The target is a DUF4288 domain-containing protein from Actinomycetes: MTALFFPPSSRGPEETRRWFAVRCVLALTTEPDAGAAVGTTPYEERVTLWFADSAGEAIELAETEVRDYLAAVDEVDSGPLLSQAYELEGEPGHGLEVFSLIRSSPLPPQEYVDRFFDTGDELQRDVGA

The starting design is a minibinder of 84 residues: QESKVVKASQWLVRAKNPDTGEYVTFDLTLYFNKNGNLVRVTVDGETAPLKDGIFTFEVGGMEFEIDASEQSPENKFPNLRRLR

Computed backbone of the complex, before any changes:
Amino acid sequence: MTALFFPPSSRGPEETRRWFAVRCVLALTTEPDAGAAVGTTPYEERVTLWFADSAGEAIELAETEVRDYLAAVDEVDSGPLLSQAYELEGEPGHGLEVFSLIRSSPLPPQEYVDRFFDTGDELQRDVGA
Amino acid sequence: QESKVVKASQWLVRAKNPDTGEYVTFDLTLYFNKNGNLVRVTVDGETAPLKDGIFTFEVGGMEFEIDASEQSPENKFPNLRRLR
């Protein structure tokens, strides 16, 4: 192999590991008598951070964490529908951006938010201030 | 000139086929020119065809599309849709 693929010379396993962000999309098909509206499926998007040797390992770790969560609610092994991983440009820390998504829309700003982010169907946790 | 690639963004994607329950994994790379416009998409190194501003490809019996107008070199995650 040529010098064009010369990785950083750090050889230890911890020194070759890198940080990845993984976005998982999953369907929440838990117990239906918890008040879910008939004919709807709740979906969750999660972004998690993993210190791993590869993007593939980071996805495996993230999906294992999702399956552990779903197993704790005990009804469906749905696994994530989609997982996407990218390598962070730096270490996690104060001010590091881990999610950004630019969308273009002909809608005015207030109507855009109302249509896509405040539909009334989103799940929110009551965290108490 | 405007088709010249100056930046590439890459992800590993794992997707579940809802009909079979089976998963596929692929490398997805988006290539942008200096103006920030998406000019090329590869899936596992193979160029996806472009028609009317939309790249399409098939992996594991699933069909996907990437609308060039929905992508930015600054997005941390691609806007990816499954058609079927």

Nothing here is measured; every structure and every effect on binding is predicted.

The binder's first strand pairs with a target strand through backbone hydrogen bonds to Leu81, Ser83 and Ala85, and its side chains reach Ala55, Ile59 and Glu63 on a target helix. A binder loop, Asn75 to Asn79, lies against the target's sheet around Gln84, Tyr86 and the stretch from Glu97 to Ile102. All replacements are in the binder, and each mutant is built on and compared with the parent, the best design so far.

The first mutant is Arg14Tyr. In the parent, Arg14 rests against the target's Ile59, forms a salt bridge with Glu63 and pairs its backbone with Ser83. In summary, the prediction is a large setback. The mutant cannot be placed reliably on the target, but a neutral ring is plausibly a poor substitute for a flexible, positive side chain beside a glutamate.

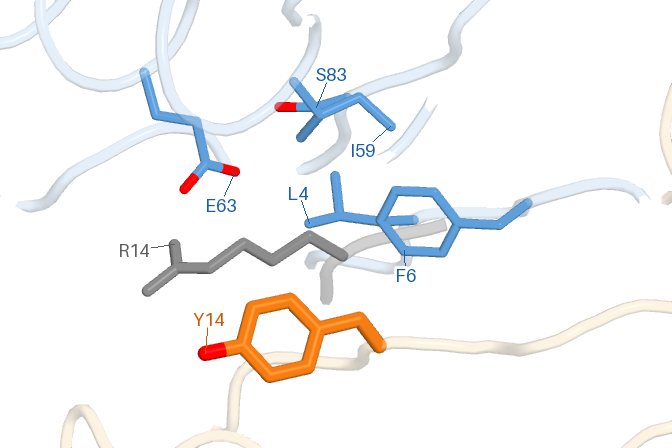
Arg14Tyr, with the old side chain in gray, the new one in orange and target residues, including Ile59, Glu63 and Ser83, in blue. Here and below, any dashes link polar atoms that lie close in one sampled model; the text goes by what most predictions agree on, which may be fewer bonds.

In Tyr23Phe + Lys76Ala + Phe77Val, each side chain is trimmed. Tyr23, on the binder's second strand, hydrogen-bonds to the backbone of target Pro80. In the binder loop, Lys76 lies against the target's Tyr86, Glu97, Phe99 and Ser100, and Phe77 against its Ala21, Arg23, Val47, Gln84, Tyr86 and Phe99. This mutant's predicted binding is far weaker than the parent's. No dependable complex emerges; lost packing is a likely cost, though the three effects cannot be separated.

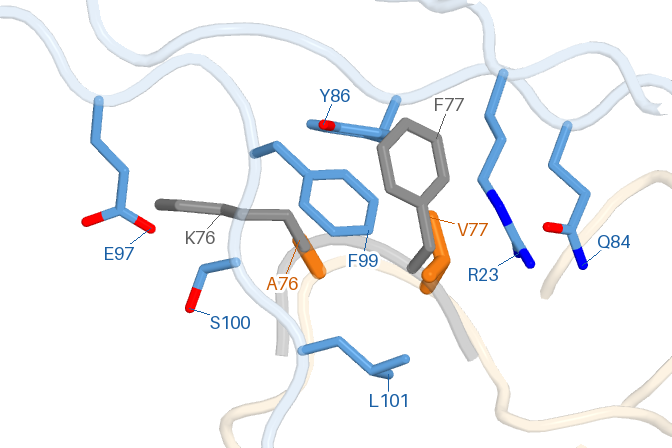
Phe77Val and Lys76Ala, with the target's Arg23, Gln84, Tyr86 and Phe99.

Lys16Glu reverses a charge on the first strand, where Lys16 hydrogen-bonds to the backbone of target Ser78 and both pairs with and leans on Leu81. When it enters the parent, modelled binding declines sharply. The new contacts are uncertain. Lysine can donate a hydrogen bond to a backbone carbonyl and glutamate cannot, which may explain the loss.

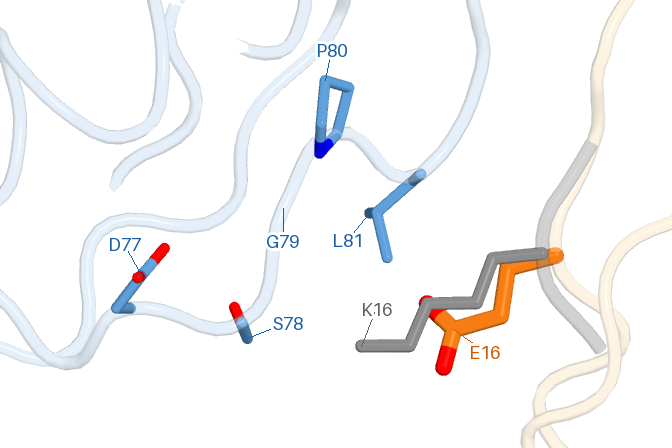
Lys16Glu beside target residues Asp77 to Leu81.

Lys16Ile + Ser69Glu + Lys76Glu changes the lysines facing the target's Ser78 and Glu97, along with a loop serine that has no lasting contact. The mutant is classed as strongly reducing predicted affinity, and its placement is unresolved. The added negative charge may suit this rather acidic site poorly.

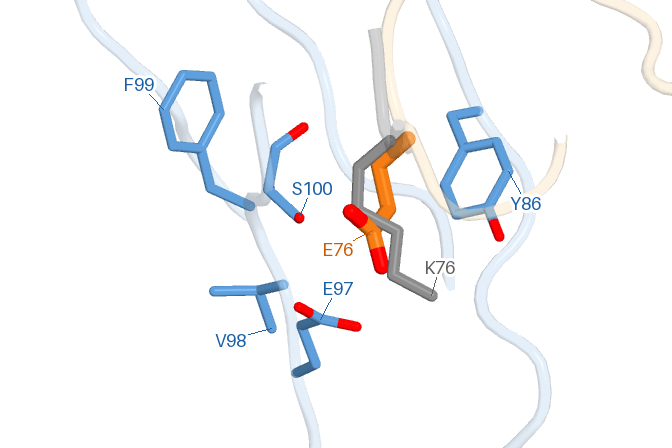
Lys76Glu with the target's Tyr86 and Glu97 to Ser100.

Next comes Leu12Gln + Glu70Gln + Lys76Ser. On the first strand, Leu12 touches the target's Ala55 and Ile59; in the loop, Glu70 only grazes target Ile102, while Lys76 reaches across target Tyr86 and Phe99. The computed result is a setback. With no trustworthy geometry to inspect, one can only suspect that the polar substitutes at positions 12 and 76 give up useful packing.

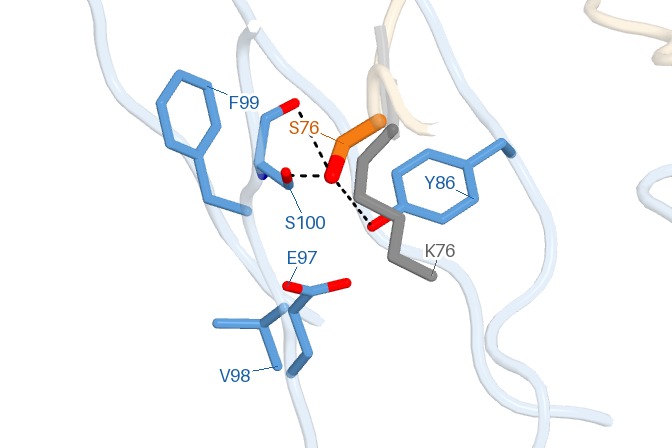
Lys76Ser with the target's Tyr86, Glu97 and Phe99.

Lys76Leu alters that loop lysine alone, at its seat on the target's Tyr86, Glu97, Phe99 and Ser100. Binding is expected to be weaker than the parent's. The model settles on no clear arrangement, but the result suggests that hydrophobic bulk cannot stand in for lysine's reach and charge.

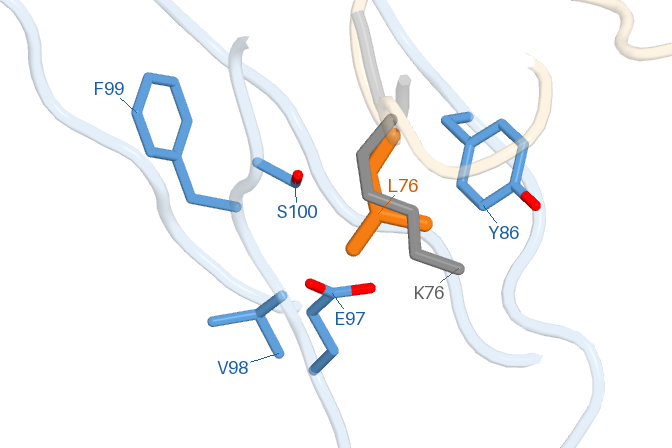
Lys76Leu with the target's Tyr86 and Glu97 to Ser100.

Trp11Tyr exchanges aromatic rings on the first strand, where Trp11 lies against target Tyr86. With this replacement, predicted binding improves, and the mutant becomes the parent. Tyr11 keeps the same partner, and binder Phe77 gains a contact with target Val22. A smaller ring with a polar tip may fit better here, although the contacts do not show why.

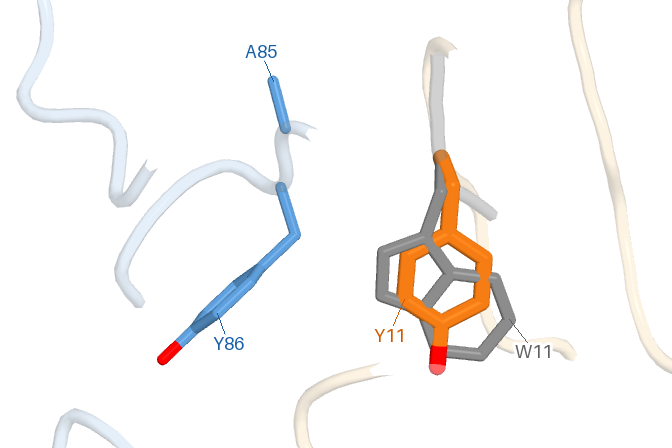
Trp11Tyr beside the target's Ala85 and Tyr86.

Leu12Asn + Ala15Ser + Lys16Trp lies wholly in the first strand. Leu12 meets the target's Ala55 and Ile59, Ala15 brushes its Leu81 and Leu82, and Lys16 bonds to its Ser78 backbone. The prediction classes this mutant as affinity-reducing. Strand pairing survives and binder Tyr23 gains a hydrogen bond to target Arg67, but the contacts with Ala55 and Ser78 disappear. Either loss could contribute.

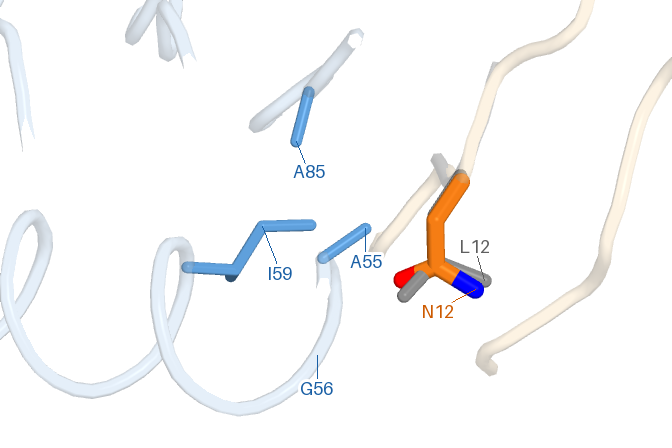
Leu12Asn with the target's Ala55, Gly56, Ile59 and Ala85.

Tyr11Phe removes only the hydroxyl from the ring resting on target Tyr86. The modelled outcome is a setback. Phe11 still touches that tyrosine, so the hydroxyl appears to matter, though no specific contact accounts for it.

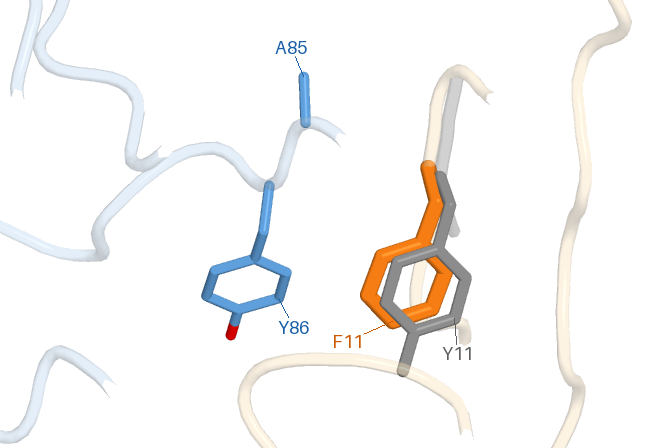
Tyr11Phe beside the target's Ala85 and Tyr86.

Leu12Glu + Lys76Leu + Pro78Met spans both parts of the interface. Leu12 sits on the target helix, Lys76 in this parent forms a salt bridge with target Glu97, and Pro78 touches target Gln84. Computed binding is far weaker than the parent's. The loop gains hydrogen bonds, yet the salt bridge goes, binder Val13 leaves target Gln84, and binder Phe77 leaves target Tyr86. Glu12 still meets the target's Ala55 and Ile59, probably an uncomfortable setting for a charge.

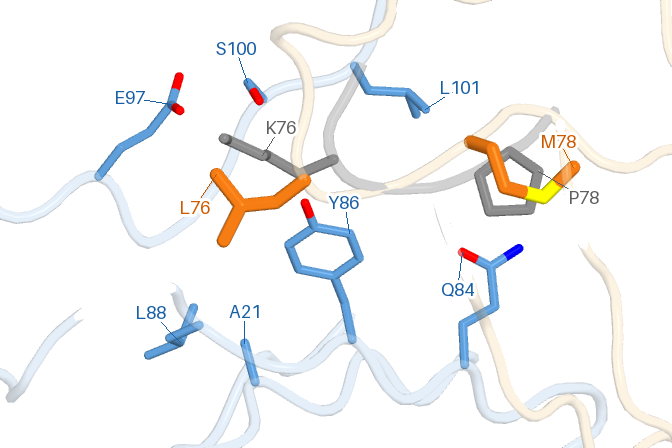
Lys76Leu and Pro78Met with the target's Gln84, Tyr86, Leu88 and Glu97.

Lys76Met puts an uncharged chain of similar length in place of the lysine that touches the target's Tyr86 and Glu97 to Phe99. When it is introduced, predicted binding declines. Met76 keeps the backbone bond to target Ser100 and reaches Leu88, but loses Glu97. As with leucine, the missing positive charge is a likely cause.

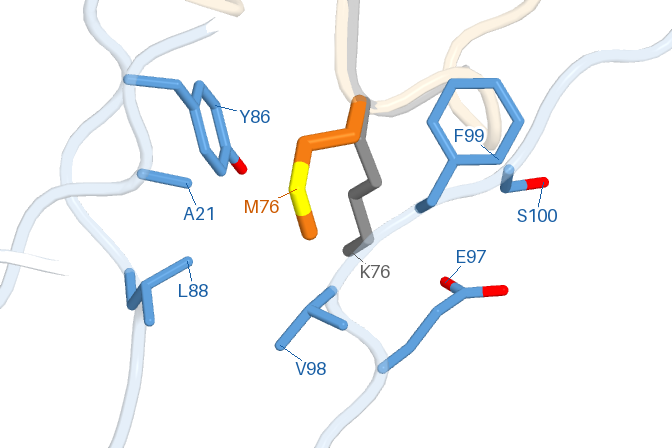
Lys76Met with the target's Tyr86, Leu88, Glu97 and Phe99.

Asn75Phe changes a loop residue that lies along the target's Ser100, Leu101 and Ile102 and hydrogen-bonds to the Ile102 backbone. The mutant is computed to be strongly affinity-reducing. Phe75 retains only the packing against Ile102, and binder Lys76 loses its salt bridge to target Glu97. The ring may be too large to lie along this strand.

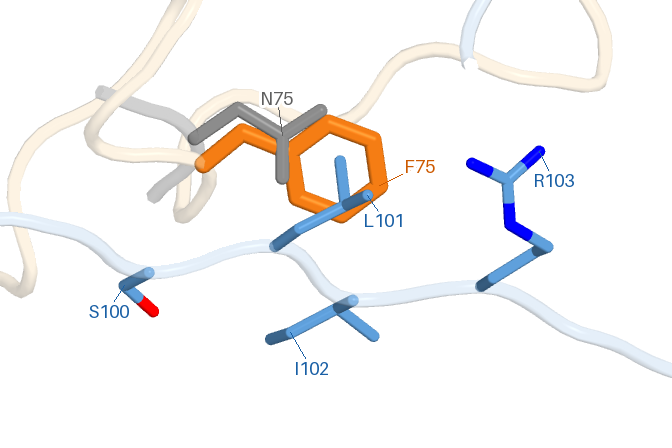
Asn75Phe beside target residues Ser100 to Arg103.

Leu12Ser shortens the side chain that covers the target's Ala55 and Ile59. The prediction amounts to a large setback. Ser12 keeps the backbone bond to target Ala85 and still touches Ala55, but no longer reaches Ile59. Because this replacement comes alone, it is the clearest sign that hydrophobic contact with the helix matters even when strand pairing is intact.

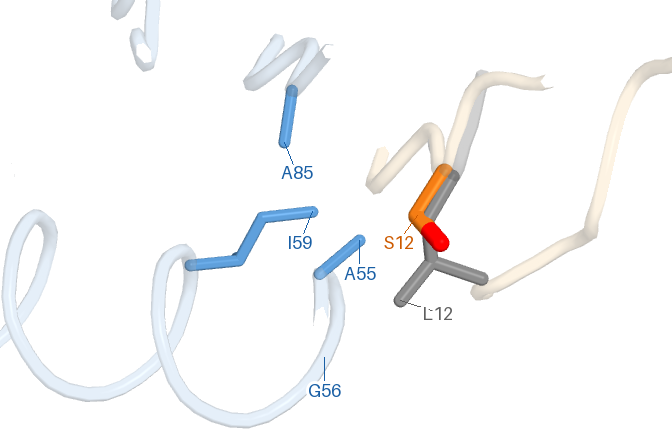
Leu12Ser with the target's Ala55, Ile59 and Ala85.

Asn75Val returns to the asparagine that lies on target residues Ser100 to Ile102 and bonds to their backbone. Predicted binding is stronger than the parent's, so Val75 is carried forward alongside Tyr11. Valine gives up the hydrogen bond but keeps the packing that phenylalanine loses, suggesting that a compact shape counts for more. Elsewhere, binder Glu70 gains packing and a hydrogen bond with target Ser104. Binder Lys76 gains a hydrogen bond from its backbone to target Ser100 but loses the Glu97 salt bridge, and binder Phe77 leaves target Val22.

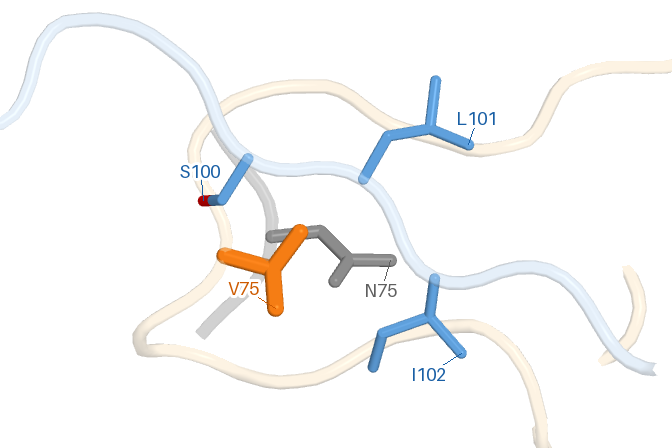
Asn75Val beside the target's Ser100, Leu101 and Ile102.

In Lys16Glu + Glu74Gln + Lys76Asp, two lysines become acidic. Lys16 bonds to target Ser78, loop residue Glu74 skims target Glu97 and Ser100, and Lys76 now has a salt bridge with target Glu89. With these replacements, modelled binding falls steeply, and no reliable complex is found. Charge repulsion would fit the earlier mutants with acids at positions 16 and 76.

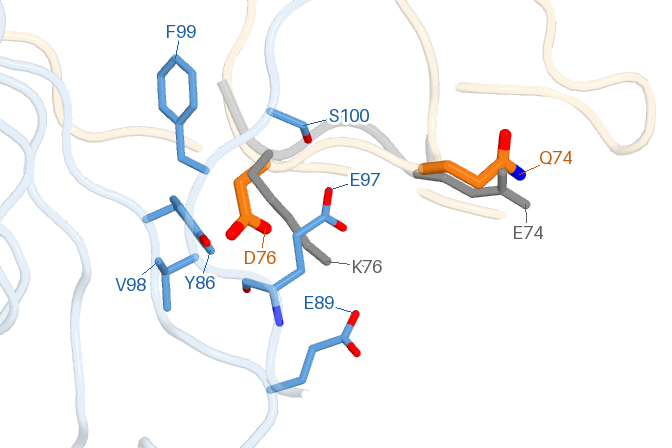
Lys76Asp and Glu74Gln, laid onto the parent's pose, with the target's Tyr86, Glu89, Glu97 and Ser100.

Gln71Asp alters a loop residue in only faint contact with target Ile102. It is classed as lowering predicted affinity. Asp71 has no stable partner and the binder shifts, with Glu70 losing its bond to target Ser104 and Val75 slipping off target Ser100 and Leu101. A peripheral residue may thus help position its neighbors.

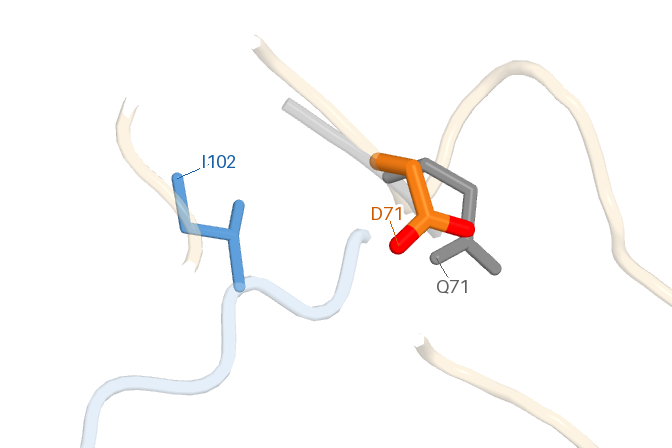
Gln71Asp near the target's Ile102.

Val6Thr + Pro18Leu + Glu74His involves Val6 on the first strand and Pro18 in a loop, neither in steady contact with the target, and Glu74, which skims the target's Glu97 and Ser100. The computed verdict is an improvement, and all three replacements join the parent. Thr6 makes no lasting contact, Leu18 grazes target Leu81, and His74 is as lightly engaged as its predecessor. Removing an acid near target Glu97 might help, but the contacts explain little, and no single replacement can be credited.

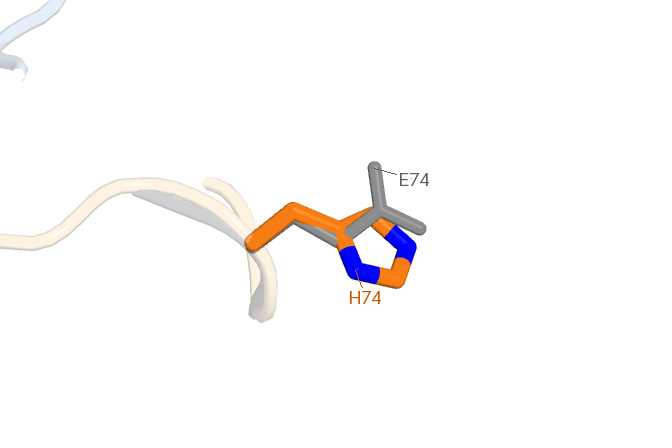
Glu74His, with no target residue close enough to be drawn.

Ser3Glu changes a loop residue near the binder's amino terminus that has no steady target contact. Predicted binding is on par with that of the parent, which is retained. Glu3 likewise finds no partner, presumably why the added charge makes little difference.

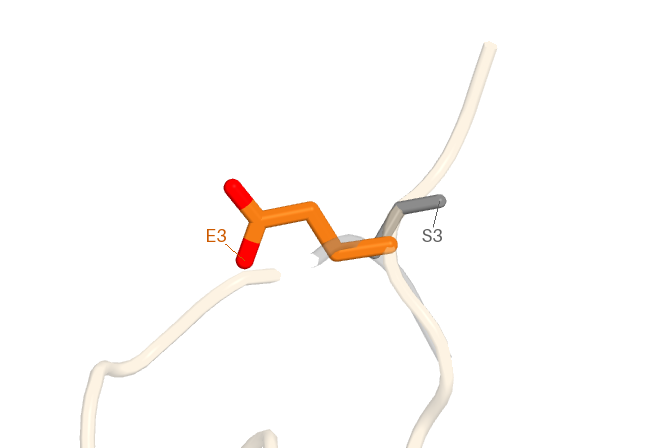
Ser3Glu, with no target residue near enough to appear.

The best design overall carries Val6Thr + Trp11Tyr + Pro18Leu + Glu74His + Asn75Val. It is predicted to bind far better than the starting design, and its interface is modelled with confidence.

Its sequence is: QESKVTKASQYLVRAKNLDTGEYVTFDLTLYFNKNGNLVRVTVDGETAPLKDGIFTFEVGGMEFEIDASEQSPHVKFPNLRRLR

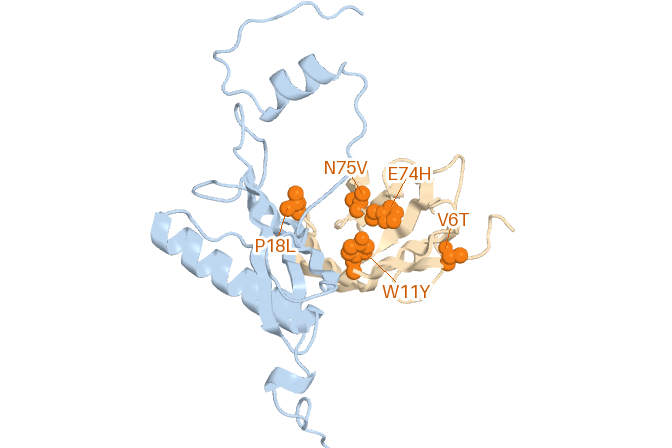
The final complex, with the target in pale blue, the binder in pale orange and the side chains that differ from the start as orange spheres.

For this target, the predictions favor a binder that pairs one strand with target residues Leu81 to Ala85 and lays a loop along Glu97 to Ser104. On the binder strand, they prefer tyrosine to tryptophan or phenylalanine at position 11, and hydrophobic leucine at 12 against the target helix. They also favor arginine at 14 beside target Glu63, and lysine at 16 within reach of the target's Ser78 backbone.

In the binder loop, they favor compact valine at 75 and a long, positive lysine at 76, although that lysine's salt bridges vary and are absent from the final model. Glutamine is preferred to aspartate at 71. Binder Phe77 lies broadly across the target's sheet, with Tyr23, Glu70, Pro78 and Asn79 adding further contacts, but none of these is tested alone. The changes to avoid, by these predictions, are acids at 16 or 76, uncharged substitutes at 76, polar residues at 12, and aromatic rings at 14 or 75.